# Fitting an antibody to a charged surface of chorismate mutase

This site on chorismate mutase posed a problem of mixed chemistry. Acidic and basic side chains lay among nonpolar ones, across helices and an adjoining loop, and a binder had to cover that surface while compensating the polar groups for the water they lost.

Target sequence: MRPFSLVALAALSLAGCTTTSTDSPALAPLLDAIEQRLSLAEDVALHKWDQGQPVQATQREQQVLAHVRAAAPAYGLTPQRAEAFFADQIEANKLVQYTLLSRWHRQGVAPDTPRQDLQQQLRPQLDRLQATLLGQLATFEQQPPRACAARLADALASRPVDNLTRNALIRATGQLCDKP

Starting antibody variable domains: VH: EVQLQESGPSLVKPSQTLSLTCSVTGDSIFGDSSSWIRKFPGNKLEYMGYIRFNGVASYHPSLKSRISITRDTSKNQHYLQLSSVTTEDTATYYCANGNGRYWGEGTLVTVSA VL: DIVLTQSPATLSVTPGDSVSLSCRASQSVSKLLHWYQQKSHESPRLLIKYAKDLLSGIPSRFSGSGSGTDFTLSINSVETEDFGMYFCQQSGGSPATFGGGTKLEIK

In silico complex, binder last:
């Protein structure tokens, strides 16, 4: 009696998903790259735990931002845009580190996971991801989605990640939809 | 107080998949690493692998082709699957949380025809 | 894999004795070595993290020392509840590994 109505509802659902995917194909790869950088935050926190060092590293952070500003023109990004984006990456990474360290301090122990050396292993990985992130930001800037904030919110809500990672992704994209 | 309890079969046939559940009460597994360890006859312990707070798992290289560690933070549970078992997988299986502070009671799993 | 060699395999002692258990790593693990106790039909119990950091609730008669490749667990004045297996475990290299254990038994 009503086969067309059921087919129409299914078609609308598929059209909605398709529209989201085709409107900004660069958003998902950018979020993937941000998540990849965030995945190193635990290993950095383990280093800080082992050495008794603070999470905040103001001079190092300023050096990273200076390098990002200098690299930005080669990607077609303004230095200010690249810096704002990467400041959000740094703060999101620190959010994860502070959260994990707070839990470990309450427990009196940190995970038994094998350690990576900060200088020889972790920082080179972070440096490679800096280049990846600038490239992905540049691609995203060439064709940003219509209604950027709403599309970003939907993408963040639907990602299959834990709550800490989701909150860090929200922090990492805090200025993404701001007008340049 | 934090408590861990393993559950699953005590007898598995060769070539089958061993599936175990760890149920955690008294604390959230969010923000924690969840791990599986087994003790063979003869008192040898093997660290099988763990899953991080963000859902990324790491495994002992000798098990990597047949092991899966997963979790459900809404149920406060984590899971072990070990495929293609042989009699050499006979062991007491433990789950652990709190970075080694909390262990389950252990469950003996026998692999036998 | 980093091999942890524990010695002796068995220690037979009388309550009140003081003992030392050895764990030697095949390569440096820095201070990332941890000690567990396991009594018959019980789960492992974490005693010491990071070579020497005694966990809350563990008696002060237990202590740990060492760094790099050579580590020691000491028990001053063994009590009857201390008999059982003792394992070291490292997290300095991948994969994490356990030693073969030392059995502490009553003479």
């Amino acid at each position: 009696m009503r086969p067309f109505s059921l087919v129409a509802l299914a078609a609308l659902s598929l059209a909605g998903c398709t529209t989201t995917s085709t409107d900004s194909p660069a958003l998902a790869p950018l979020l993937d790259a941000i998540e990849q950088r965030l995945s190193l935050a635990e290993d950095v926190a383990l280093h800080k735990w082992d050495q008794g060092q603070p999470v905040q590293a103001t001079q190092r952070e300023q050096q990273v931002l200076a390098h990002v500003r200098a690299a930005a023109p080669a990607y077609g990004l303004t230095p200010q845009r690249a810096e704002a984006f990467f400041a959000d990456q740094i703060e999101a990474n620190k959010l994860v580190q502070y959260t994990l360290l707070s839990r470990w301090h309450r427990q009196g122990v940190a995970p038994d996971t094998p350690r990576q050396d900060l200088q020889q292993q972790l920082r080179p990985q972070l440096d490679r991801l800096q280049a990846t992130l600038l490239g992905q930001l540049a691609t995203f800037e060439q064709q940003p989605p219509r209604a950027c904030a709403a599309r970003l919110a939907d993408a963040l809500a639907s990602r299959p990640v834990d709550n800490l990672t989701r909150n860090a992704l929200i922090r990492a994209t805090g200025q993404l939809c701001d007008k340049p | 107080e934090v408590q861990l309890q393993e559950s699953g079969p005590s007898l598995v046939k060769p070539s089958q998949t061993l599936s175990l559940t760890c149920s955690v009460t008294g604390d959230s597994i969010f923000g924690d690493s969840s791990s599986w360890i087994r003790k063979f006859p003869g008192n040898k312990l093997e660290y099988m692998g763990y899953i991080r707070f963000n859902g990324v798992a790491s495994y002992h290289p000798s098990l990597k082709s047949r092991i899966s560690i997963t979790r459900d933070t809404s149920k406060n549970q984590h899971y072990l699957q070990l495929s293609s078992v042989t009699t050499e997988d006979t062991a007491t299986y433990y789950c652990a949380n709190g970075n080694g502070r909390y262990w389950g009671e252990g469950t003996l799993v026998t692999v036998s025809a | 894999d980093i091999v942890l060699t524990q010695s002796p395999a068995t220690l037979s002692v009388t309550p009140g004795d003081s003992v030392s258990l050895s764990c030697r790593a095949s390569q440096s693990v820095s201070k990332l070595l941890h000690w567990y106790q396991q009594k018959s039909h019980e789960s492992p119990r974490l005693l010491i993290k990071y070579a020497k950091d005694l966990l809350s609730g563990i008696p002060s008669r237990f202590s740990g020392s060492g760094s790099g490749t050579d580590f020691t667990l000491s028990i001053n004045s063994v009590e009857t509840e201390d008999f059982g297996m003792y394992f070291c475990q490292q997290s300095g290299g991948s994969p994490a590994t356990f030693g073969g254990g030392t059995k502490l038994e009553i003479k």

All structures and binding outcomes here came from computed models of the complex, not from measurement. Numbering is sequential along each chain; antibody residues are marked heavy or light.

## Heavy CDR1 and the light-chain contacts

The first round tried heavy Phe30→His, replacing a CDR1 ring that rested against target Asp162, Asn163 and Leu164. By the model's reckoning, the variant was a weaker binder than the starting design, which remained the current lead. No reliable pose emerged, but the more polar histidine may have suited the surface around target Leu164 less well.

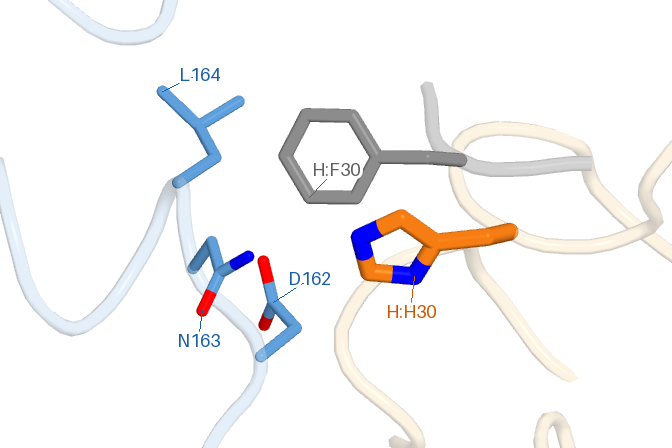
Heavy Phe30→His beside target Asp162, Asn163 and Leu164, with the old side chain gray, the new one orange and target residues blue. Only one of the repeated predictions is pictured each time, with dashes for its possible hydrogen bonds; some don't hold up in repeat predictions, and the text doesn't count them.

Next came heavy Phe30→Tyr/light Tyr50→Gly. The light CDR2 tyrosine had lain against target Trp49, hydrogen-bonding to it and to the target's Ala110 backbone. Binding was expected to be far weaker than the lead's. The complex could not be modelled with confidence. Losing the light-chain ring was a plausible cause, though the two substitutions were not separated.

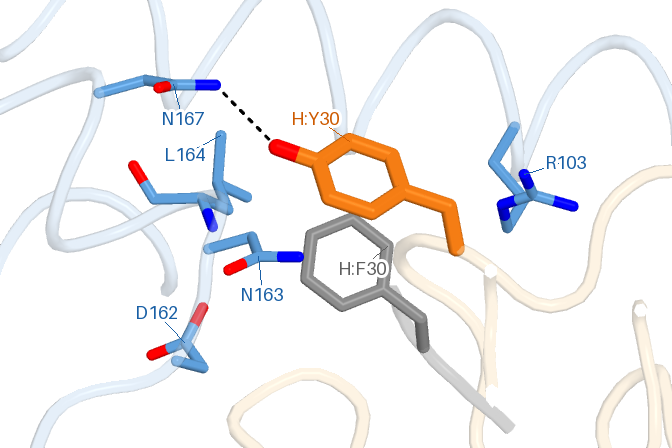
Heavy Phe30→Tyr near target Arg103, Asp162, Asn163 and Leu164.

Light Leu32→Phe enlarged a CDR1 residue that touched target Arg115. With it in the sequence, predicted affinity was about unchanged, and the lead was kept. The ring reached target Asp50 as well as Arg115, while heavy Phe30 lost touch with target Asp162 and Asn163, perhaps an even trade.

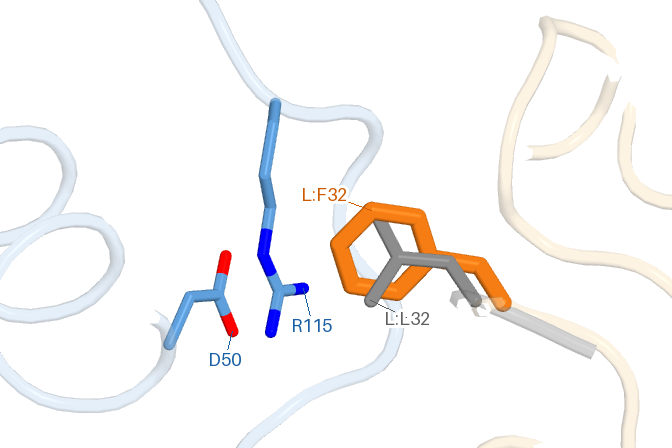
Light Leu32→Phe with target Asp50 and Arg115.

## Heavy CDR2 and the acidic helix

Heavy Arg52→Val/light Lys49→Tyr removed two positive charges. The arginine had formed salt bridges with target Glu42 and Asp43; the framework lysine had paired with target Asp112 and touched Val109. Modelled association was strongly disfavored relative to the lead. The pose was uncertain, but lost charge pairing offered a likely explanation.

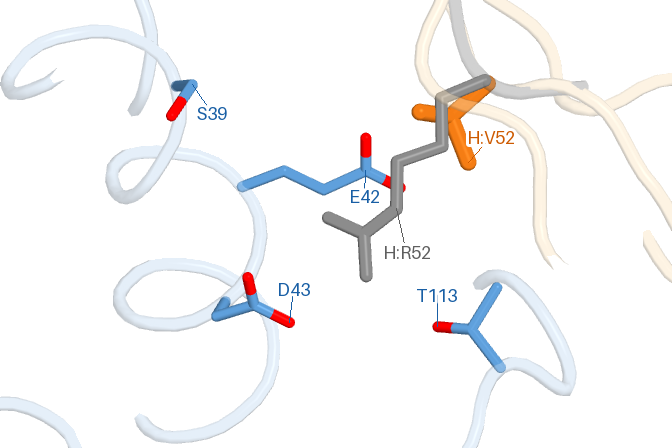
Heavy Arg52→Val, overlaid on the earlier pose, near target Ser39, Glu42, Asp43 and Thr113.

Heavy Arg52→Glu then reversed the charge facing those two helix carboxylates. The model rated this variant a far weaker binder than the lead and gave no dependable pose. Both replacements of the arginine were consistent with a need for positive charge here, with glutamate probably adding repulsion.

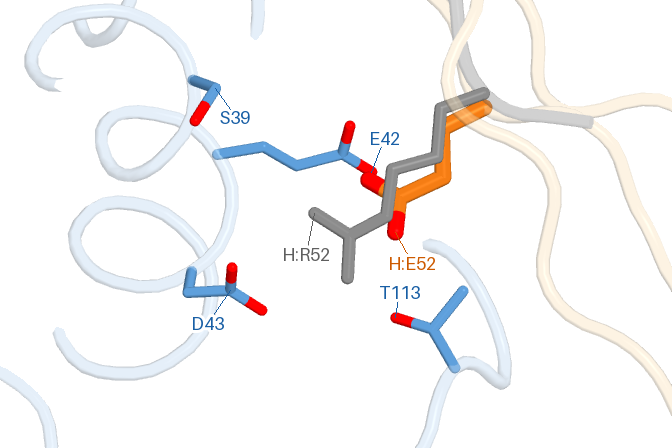
Heavy Arg52→Glu, overlaid on the earlier pose, near target Glu42 and Asp43.

Heavy Asn54→His altered a residue that only grazed target Ser39, Asp162 and Thr165. Binding was expected to be weaker than the lead's. With no trustworthy pose and such slight original contacts, the cause remained unclear.

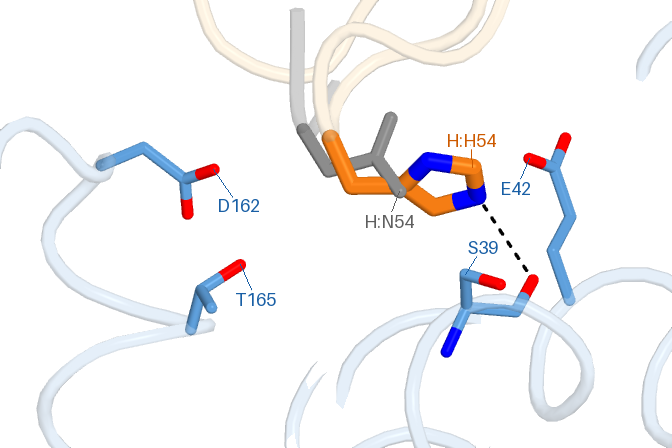
Heavy Asn54→His among target Ser39, Glu42, Asp162 and Thr165.

## The heavy-chain loops around the basic helix

Heavy Ser28→Leu changed a CDR1 residue whose backbone hydrogen-bonded to target Arg103. Once leucine was present, predicted affinity was far higher, and this variant became the current lead. The leucine itself made no steady target contact. Instead, neighboring heavy Ile29 settled against target Arg103 and Arg106 and hydrogen-bonded through its backbone to target Gln107, while heavy Phe30 left its original patch. The gain therefore seemed to come from rearranging the loop.

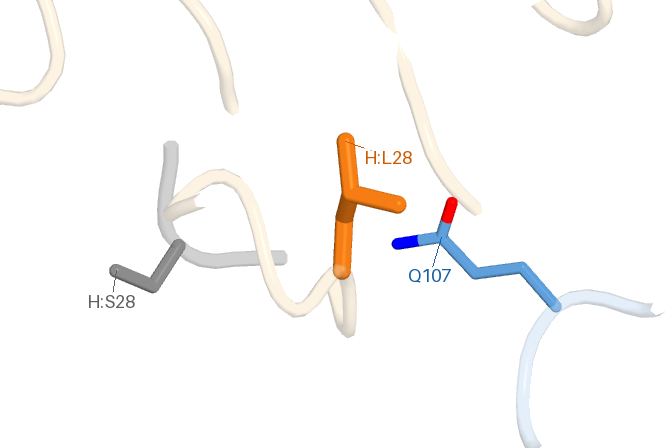
Heavy Ser28→Leu near target Gln107, with the old binder overlaid on the new pose.

On this background, heavy Gly100→Pro replaced a CDR3 residue that just brushed target Asp112. Predicted association was strongly disfavored relative to the lead. Proline pressed against that aspartate, and the light chain gained hydrogen bonds. However, heavy Ile29 lost its backbone bond, and salt bridges broke between heavy Arg52 and target Glu42 and between light Lys49 and target Asp112. Proline's constrained backbone may have shifted the wider fit.

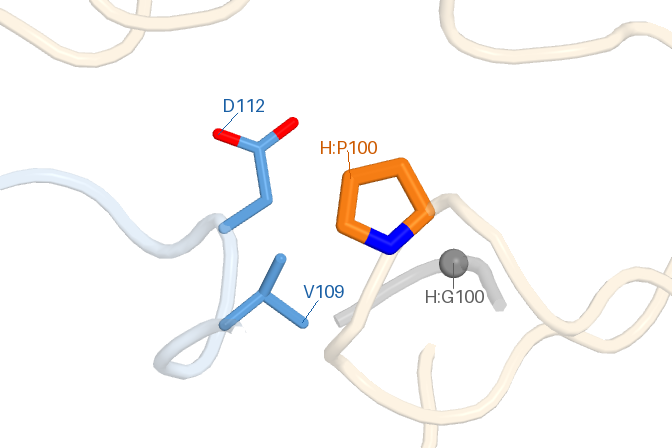
Heavy Gly100→Pro with target Val109 and Asp112.

Heavy Phe30→Asp revisited a position that now lacked steady target contact. By the model's estimate, the variant bound far more weakly than the lead. The aspartate hydrogen-bonded to target Asn163 but sat near the like charge of target Asp162, and heavy Ile29 lost its contacts. Repulsion probably contributed, and all three replacements tried here were more polar than phenylalanine.

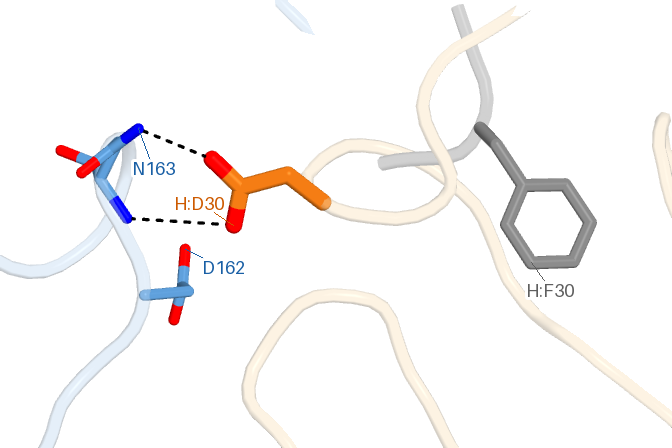
Heavy Phe30→Asp beside target Asp162 and Asn163, with the old binder overlaid on the new pose.

The next round combined heavy Gly31→Leu/heavy Phe53→Tyr. The glycine had no persistent contact in the lead, while the CDR2 ring lay against target Glu42, Leu100, Asp162 and Leu164. Expected binding was far weaker than the lead's. Tyrosine kept the ring's contacts and leucine reached target Thr99, Arg103 and Leu164, but heavy Ile29 again lost its hold, suggesting that the added bulk had displaced CDR1.

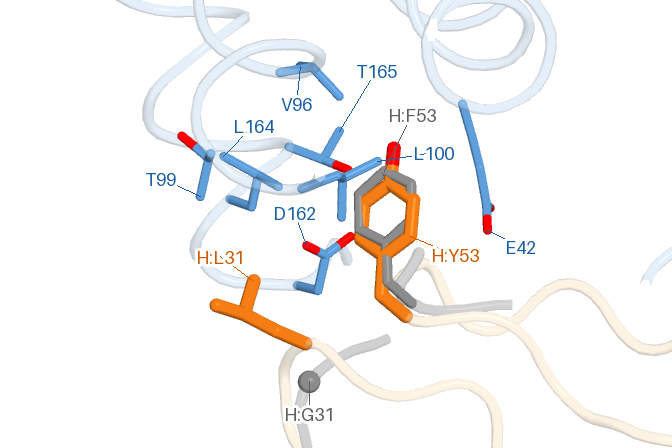
Heavy Gly31→Leu/heavy Phe53→Tyr near target Glu42, Thr99, Leu100, Asp162 and Leu164.

Heavy Gly31→Leu/heavy Tyr50→Ile paired the same leucine with a change to a CDR2 residue touching target Thr113 and Pro114. With both in place, computed affinity was lower than the lead's. The new isoleucine met target Asp112 and Thr113, the leucine sat as before, and heavy Ile29 disengaged. That recurring loss cast suspicion on the leucine, although it was never tested alone.

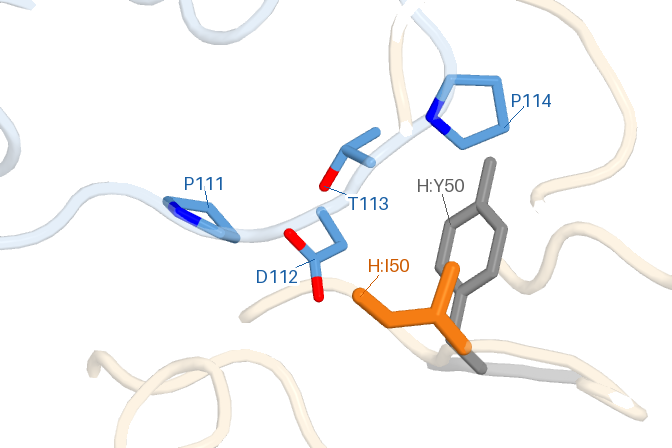
Heavy Tyr50→Ile beside target Pro111, Asp112, Thr113 and Pro114.

Heavy Ile29→Asp/heavy Arg101→Asp introduced two acids. The isoleucine had engaged target Arg103, Arg106 and Gln107, and the CDR3 arginine had hydrogen-bonded to that glutamine's backbone. Association was predicted to be strongly disfavored relative to the lead. Heavy Asp29 formed a salt bridge with target Arg106, while heavy Asp101 scarcely reached target Val109. The new ion pair apparently could not repay the lost packing and hydrogen bonds.

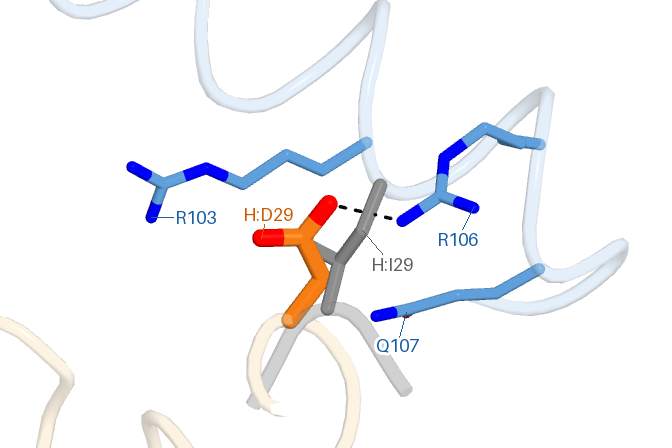
Heavy Ile29→Asp with target Arg103, Arg106 and Gln107.

## Light CDR3 and the target loop

Light Ser91→Arg replaced a small residue lying against target Asp112. The model judged the variant a far weaker binder than the lead. It yielded no reliable pose; possibly the nearby target Arg115 made a long, positive side chain unwelcome despite the aspartate.

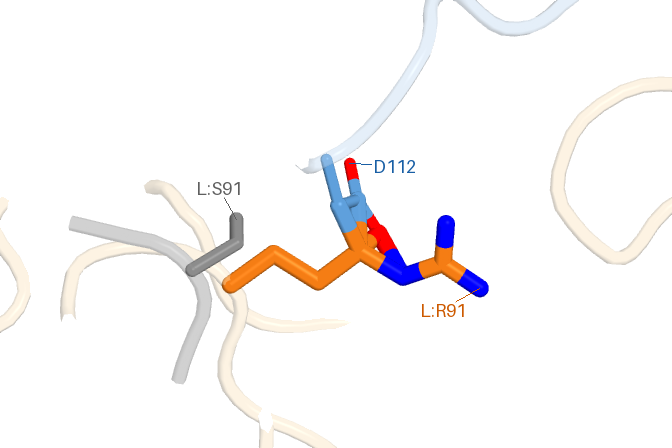
Light Ser91→Arg beside target Asp112.

Heavy Phe53→Tyr/light Ser91→Phe changed that same serine along with the ring facing target Leu100 and Leu164. Binding was expected to be stronger than the lead's, and both substitutions were kept. Light Phe91 lay against target Asp112 and Arg115 and made a backbone-to-backbone hydrogen bond with the latter. Light Gln89 gained a hydrogen bond to target Asp112, while light Lys49 exchanged its salt bridge for a bond to the target's Gly108 backbone. Heavy Tyr53 retained the ring's contacts except target Glu42. The gains suggested a better fit along the loop, but neither substitution could be credited alone.

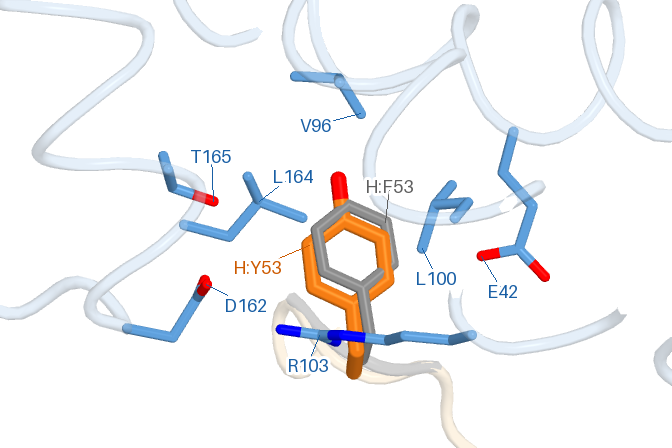
Heavy Phe53→Tyr among target Glu42, Val96, Leu100, Asp162 and Leu164.

## The interface as a whole

The best design carried heavy Ser28→Leu/heavy Phe53→Tyr/light Ser91→Phe. It was predicted to bind far better than the start, with a confidently modelled interface.

Final sequence: VH: EVQLQESGPSLVKPSQTLSLTCSVTGDLIFGDSSSWIRKFPGNKLEYMGYIRYNGVASYHPSLKSRISITRDTSKNQHYLQLSSVTTEDTATYYCANGNGRYWGEGTLVTVSA VL: DIVLTQSPATLSVTPGDSVSLSCRASQSVSKLLHWYQQKSHESPRLLIKYAKDLLSGIPSRFSGSGSGTDFTLSINSVETEDFGMYFCQQFGGSPATFGGGTKLEIK

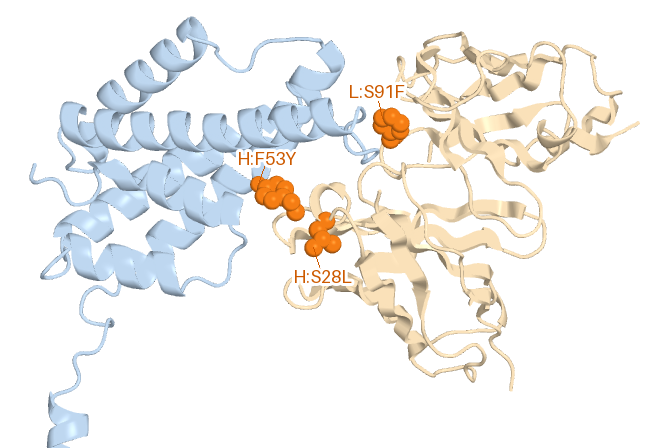
The final complex, with the target pale blue, the antibody pale orange and side chains that differ from the start as orange spheres.

The predictions favored a positive heavy Arg52 opposite target Glu42 and Asp43, and an aromatic ring at heavy position 53 against target Leu100 and Leu164. At the basic helix they favored nonpolar heavy Ile29, apparently positioned by heavy Leu28, while heavy Asp32 paired with target Arg103 and heavy Asn99 and Arg101 hydrogen-bonded to target Gln107. Along the target loop, the preferred design used aromatic light Tyr50 and Phe91.

The models argued against polar replacements for heavy Phe30, histidine at heavy 54, proline at heavy 100, arginine at light 91 and probably bulk at heavy 31. No variant that added contacts at the expense of heavy Ile29's was predicted to bind better.